Scientist: The target is an HTH cro/C1-type domain-containing protein from Actinomycetes: MQNNHINRRKAFGARLRALRTTAGLTQERLAERAGFDRSFYVEVEHGKHSLLLDRVFDLADALDVDIVELFSSPEHN

The starting nanobody, numbered sequentially along its chain, is: QVQLVESGGGLVQSGDSLRLSCTASGRILITFLNGWYRQAPGKRRELVADITPVGIKYYADSVKGRFTISRDNTKDTVYLQMNSLKPEDTAVYYCNATPIGSDTQYWGKGTQVTVSS

Computed backbone of the complex, before any changes:
């Protein structure tokens, strides 16, 4: 496993968590919306998995955001 | 200590409409994630629709375009408008309310919806 991908997945997981909490969703409910197993989804937020592209779109749809939001850094904070 | 009461279920014909209501004791629905689940005989309970405190709605693919979730905060009531009902919509429908940031979920006792062909 390449070390820079671990950091990329952790950054993605942190951004995903921020978007989810802003939307007012629990981990369980977002997993249900997106068709994820709940325990697997929790691991995704912790950067434990590399996702297929379709699964990333499923998350964006479940959050009702443009997919680019999952890869954006916060501008202020 | 939250009680949820569903109403509006019944027996209808294919193509009919029903409106389910879920009323909470106390004023808690404003800050909660509110949802409708259903469970048909021999099937797992599935999320049908939900609405977040900020108003972001979700619908299962099987009901998109036919069902509409809404919330009336002045009555602490969540609605599910079910149009163009099909026999496959036959199930017990449960209201769910989940506080933000909590693993606690509140469930109603369910209301039966039966759609005959």
């Amino acid at each position: 496993m390449q070390n820079n991908h671990i950091n990329r997945r952790k950054a993605f997981g942190a951004r995903l968590r921020a978007l989810r909490t802003t939307a007012g969703l629990t981990q369980e409910r977002l997993a249900e919306r997106a068709g994820f197993d709940r325990s697997f989804y929790v691991e995704v937020e912790h950067g434990k998995h590399s996702l297929l592209l379709d699964r990333v779109f499923d998350l964006a749809d479940a959050l009702d955001v443009d997919i680019v939001e999952l890869f954006s850094s916060p501008e202020h904070n | 200590q939250v009680q949820l009461v569903e109403s509006g279920g019944g027996l209808v014909q294919s193509g009919d409409s029903l409106r389910l209501s879920c009323t909470a004791s106390g004023r808690i629905l404003i800050t909660f994630l509110n949802g409708w689940y259903r469970q048909a005989p021999g099937k797992r309970r599935e999320l049908v629709a939900d609405i977040t405190p900020v108003g972001i709605k979700y619908y299962a693919d099987s009901v998109k375009g036919r069902f509409t979730i809404s919330r009336d905060n002045t009555k602490d009531t969540v609605y599910l408008q079910m149009n163009s009902l099909k026999p496959e919509d036959t199930a017990v429908y449960y209201c769910n309310a989940t506080p933000i940031g909590s693993d606690t979920q509140y469930w109603g006792k369910g209301t039966q919806v039966t759609v005959s062909s």

Where do they meet?

Colleague: The structures and binding effects here are all computed, not observed. The site includes the target's helical Ala23, Arg29, Glu32 and Arg33, and loop residues Gly24, Leu25 and Thr26. The binder's Asp50 forms salt bridges with both arginines, while its Tyr37 and Asn96 hydrogen-bond to Arg29. Each candidate is compared with the baseline, the best design so far.

Scientist: What does T98V, in the binder's CDR3, do to affinity?

Colleague: Predicted affinity increases, making this the baseline. Like threonine, valine only grazes the target's Thr26 and Arg29, so the contacts don't explain the gain.

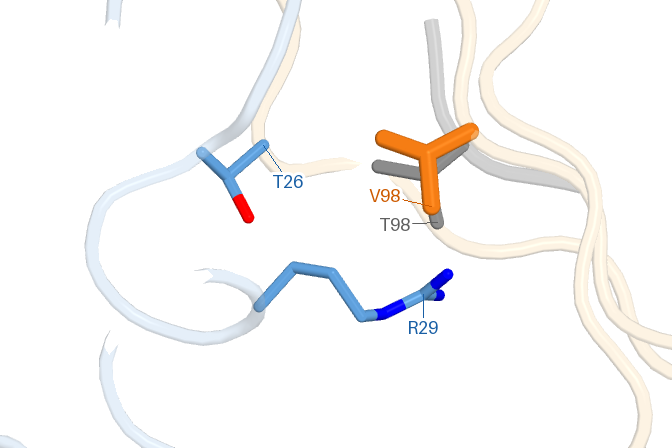
T98V near Thr26 and Arg29, with the old side chain gray, the new one orange and target residues blue. The close-ups each come from a single predicted structure, whose polar contacts are dashed; only those that persist from model to model count as bonds in the text.

Scientist: Is the candidate with V98S and S102R, both in CDR3, worse at binding?

Colleague: Yes, far worse in the prediction, with no reliable pose. Both original residues just brush the target's Thr26. A new positive charge may be unwelcome near its Arg29, but either edit could be responsible.

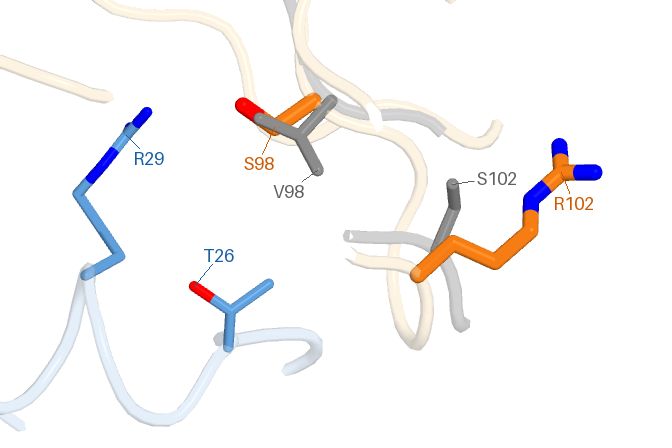
V98S and S102R overlaid on the earlier pose, near the target's Thr26 and Arg29.

Scientist: Do N34T in CDR1 and T52V in CDR2 bring stronger binding?

Colleague: No, predicted binding weakens sharply, and the placement becomes uncertain. The binder's Asn34 hardly reaches the target's Arg29, whereas Thr52 hydrogen-bonds to the backbone of Ala23. That makes T52V the likelier cause, though this pair can't establish it.

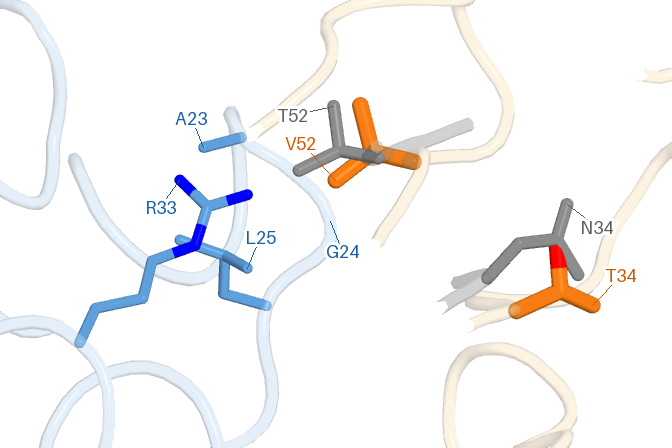
The N34T and T52V candidate, with the target's Ala23, Gly24, Leu25 and Arg33.

Scientist: How does N34T with Y58F, in CDR2, alter recognition?

Colleague: Modelled recognition improves, and both edits enter the baseline. Thr34 has no lasting target contact. Phe58 lies against the target's Arg33 as tyrosine does, suggesting the hydroxyl is dispensable. Neither edit can be credited alone.

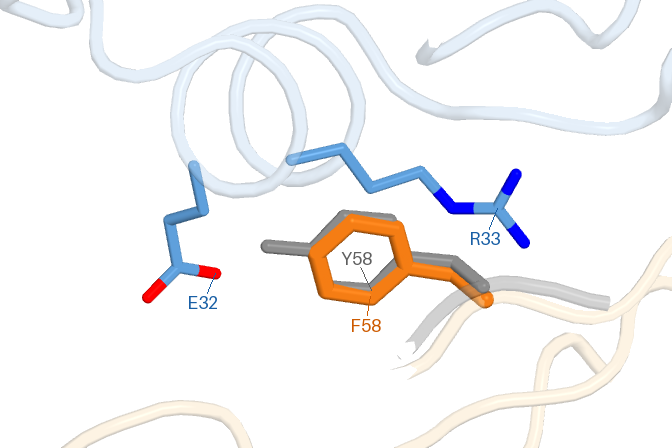
Y58F beside the target's Glu32 and Arg33.

Scientist: And T52V by itself: better, worse or equivalent?

Colleague: A much worse binder is predicted, with no trustworthy pose. Valine has nearly threonine's shape and could plausibly still rest against the target's Ala23 and Leu25. It lacks the hydroxyl, though, so the lost backbone hydrogen bond is the likely cost.

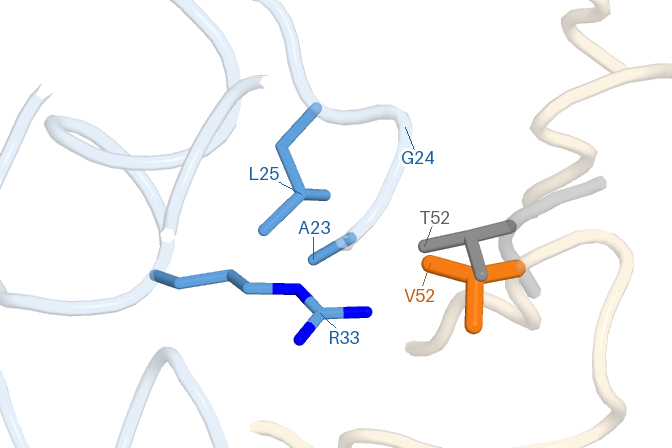
T52V with the target's Ala23, Gly24, Leu25 and Arg33.

Scientist: If we introduce L33N in CDR1, should we expect improvement?

Colleague: No, expect a steep decline, with no settled binding position. The binder's Leu33 nestles against the target's Leu25 and Arg29. Shorter, polar asparagine probably makes a poor partner for leucine and for arginine's hydrocarbon stem.

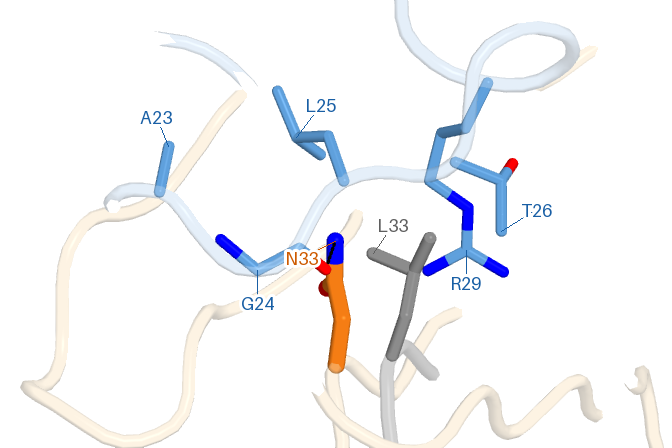
L33N beside the target's Ala23 to Thr26 and Arg29.

Scientist: What is the effect on affinity of L33N plus I56Y, in CDR2?

Colleague: Computed affinity drops heavily, again without a dependable pose. In the baseline, Ile56 touches the target's Ala23 and makes a backbone hydrogen bond to Arg33. Tyrosine doesn't rescue L33N, and its own effect remains hidden.

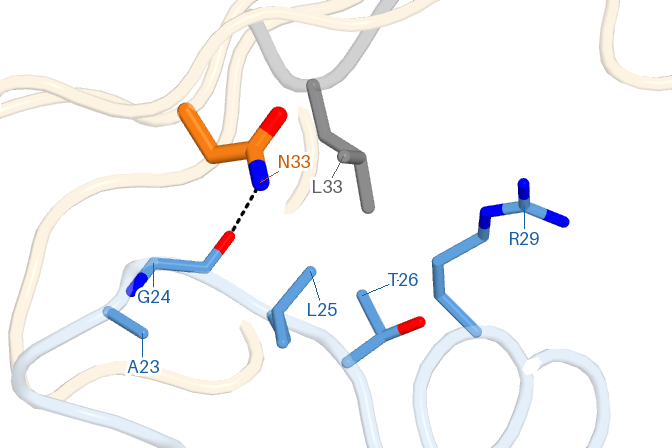
L33N with the target's Ala23 to Thr26 and Arg29.

Scientist: Is the L33V and V98I candidate worse?

Colleague: Yes, it's predicted to be far worse, and can't be placed reliably. Valine keeps binder position 33 hydrophobic but may be too short to reach the target's Leu25 and Arg29. The larger Ile98, at the interface's edge, could also contribute.

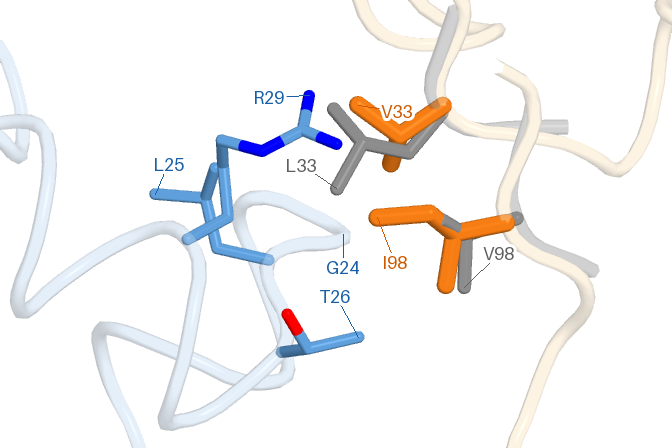
L33V and V98I overlaid on the earlier pose, near the target's Gly24 to Thr26 and Arg29.

Scientist: Do D50F and T52Q, both in CDR2, strengthen binding?

Colleague: No, modelled binding is much weaker, with no convincing pose. Phenylalanine can't form Asp50's salt bridges to the target's Arg29 and Arg33. Glutamine is polar, but may be too long to reproduce Thr52's bond to Ala23. Either loss might suffice.

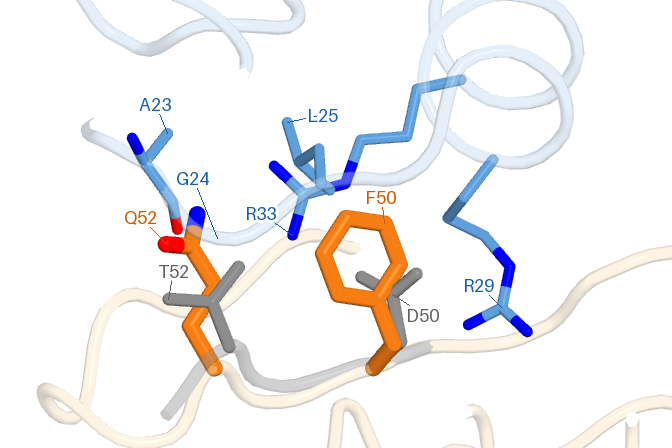
D50F and T52Q overlaid on the earlier pose, with the target's Ala23 to Leu25, Arg29 and Arg33.

Scientist: How does T31D, in CDR1, change recognition?

Colleague: Predicted recognition is about the same, so the baseline stays. Neither residue keeps contact with the target, which presumably leaves the added charge little to act on.

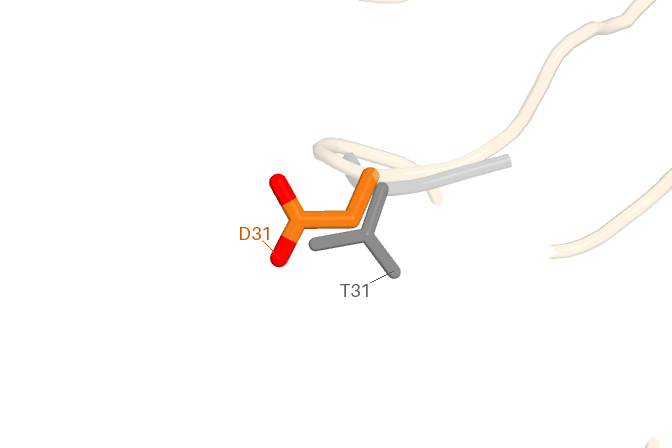
T31D, with no target residue close enough to draw.

Scientist: How do you rate V98T with G101A, in CDR3?

Colleague: As a far worse binder in the prediction, with an uncertain pose. The binder's Val98 only skims the target and Gly101 has no stable contact, so contacts explain little. The starting design binds with Thr98 in its model, hinting that the loop needs glycine's flexibility, but G101A isn't isolated.

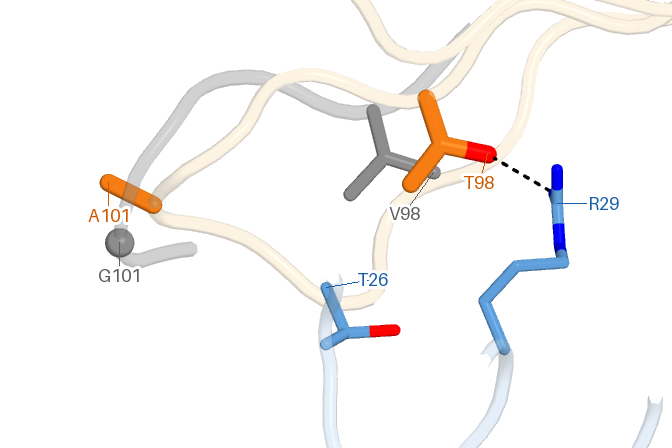
V98T and G101A near the target's Thr26 and Arg29.

Scientist: Should we expect improvement from F32L in CDR1, with I100V and D103E in CDR3?

Colleague: Yes, improvement is expected, and all three carry forward. Binder positions 32 and 100 make no consistent contact before or after. The longer Glu103 reaches the target's Thr26, which aspartate doesn't. That may help, but the credit belongs to the group.

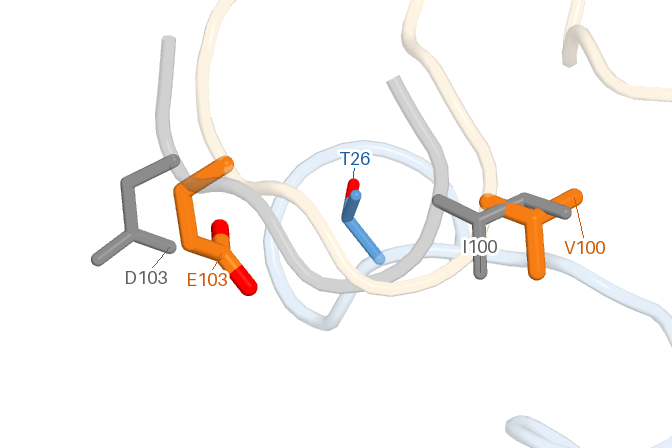
D103E and I100V with the target's Thr26.

Scientist: What do P99D and Q105S, in CDR3, do to affinity?

Colleague: Predicted affinity rises, and both join the baseline. Neither new residue holds a target contact. The binder even loses Gln105's hydrogen bond to the target's Glu28, and Glu103's contact with Thr26. However, Val100 now rests on Gly24 and Thr26, and Thr52 also touches Gly24. Replacing rigid proline may let the loop settle differently, though the edits aren't separated.

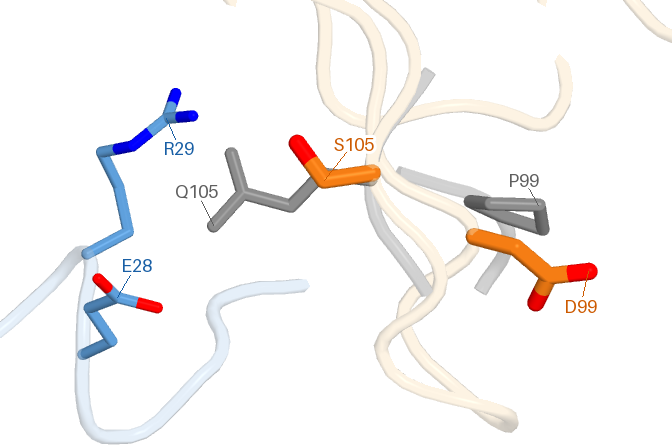
Q105S and P99D with the target's Glu28 and Arg29.

Scientist: Is T52Y worse at binding?

Colleague: Yes, much worse by prediction, with no credible pose. The binder's Thr52 fits against the target's Ala23, Gly24 and Leu25. Tyrosine has a hydroxyl too, but beyond a bulky ring, probably out of position for the backbone bond.

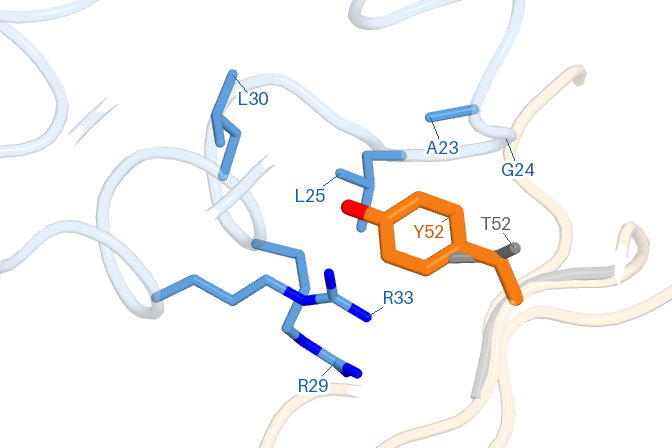
T52Y overlaid on the earlier pose, with the target's Ala23 to Leu25, Arg29, Leu30 and Arg33.

Scientist: Do F58D and V100S give stronger binding?

Colleague: No, computed binding weakens greatly, and the pose is unreliable. Aspartate might seem suited to the target's Arg33, but it removes the ring lying against it. Serine also offers less nonpolar surface to Gly24 and Thr26. Their shares of the loss are unknown.

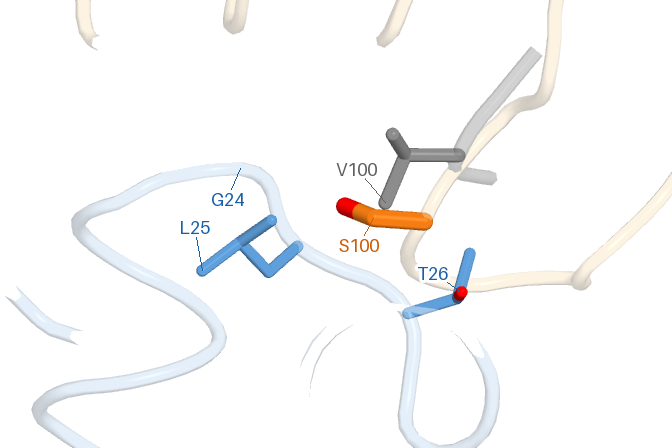
V100S beside the target's Gly24, Leu25 and Thr26.

Scientist: How do F58W and V100T affect recognition?

Colleague: Modelled recognition worsens, though less drastically, and the baseline stands. Trp58 still lies against the target's Arg33, while Thr100 keeps the Thr26 contact but loses Gly24. That loss or tryptophan's bulk could explain the decline.

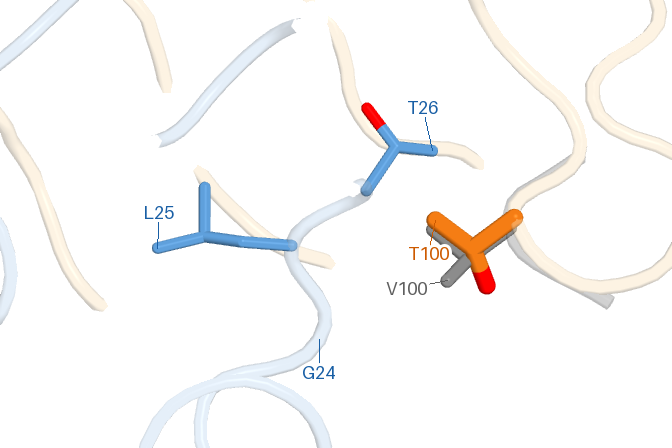
V100T beside the target's Gly24, Leu25 and Thr26.

Scientist: T52D with P53A, in CDR2: better, worse or equivalent?

Colleague: Far worse is the prediction, with no secure placement. Aspartate lacks threonine's hydroxyl and puts a charge near the target's Ala23 backbone. Alanine removes the proline ring that touches Gly24. Both could matter.

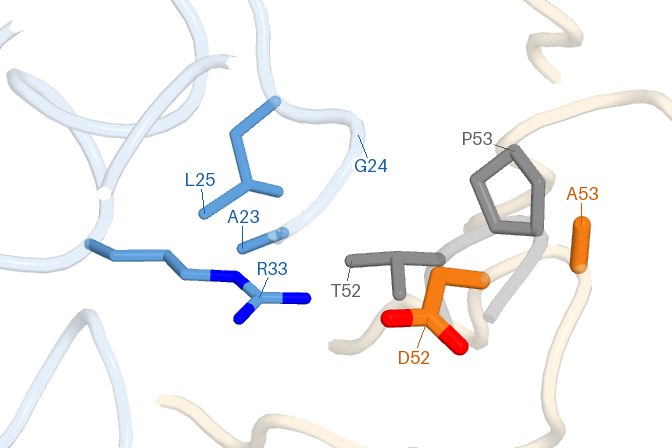
T52D and P53A with the target's Ala23, Gly24, Leu25 and Arg33.

Scientist: Which design is best overall?

Colleague: The one carrying F32L, N34T, Y58F, T98V, P99D, I100V, D103E and Q105S. It has a confidently modelled interface and is predicted to bind far better than the start: QVQLVESGGGLVQSGDSLRLSCTASGRILITLLTGWYRQAPGKRRELVADITPVGIKFYADSVKGRFTISRDNTKDTVYLQMNSLKPEDTAVYYCNAVDVGSETSYWGKGTQVTVSS

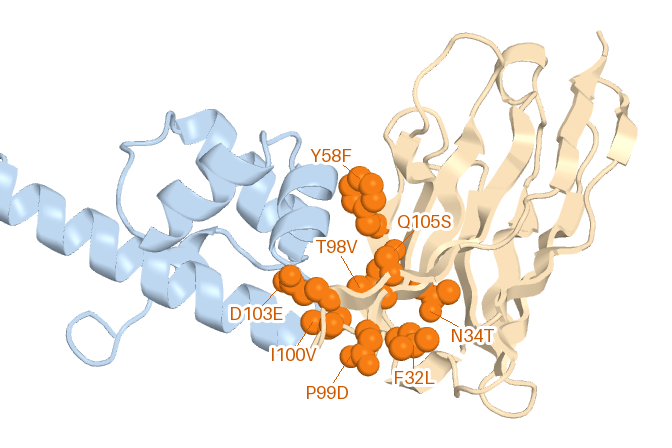
The final complex, with the target pale blue, the binder pale orange and side chains that differ from the start as orange spheres.

Scientist: So what does this target want from a binder?

Colleague: The predictions favor a small hydroxyl-bearing residue at binder position 52, bonding to the target's Ala23 backbone, and leucine at 33 against Leu25 and Arg29. Single edits support both most directly.

Around the target's arginines, the best model keeps acidic Asp50, hydrogen bonds from Tyr37 and Asn96 to Arg29, and the Phe58 ring on Arg33. The binder's Pro53, Val54, Ile56 and Val100 supply compact nonpolar surfaces around the target's Ala23 to Thr26. These preferences rest on contacts or combined edits, so they are less certain.

The predicted gains come largely from candidates editing the periphery, notably CDR3, where valine suits position 98. Avoid replacing the binder's Thr52 or shortening Leu33, and be wary of removing Asp50's charge, Phe58's ring or Gly101's flexibility.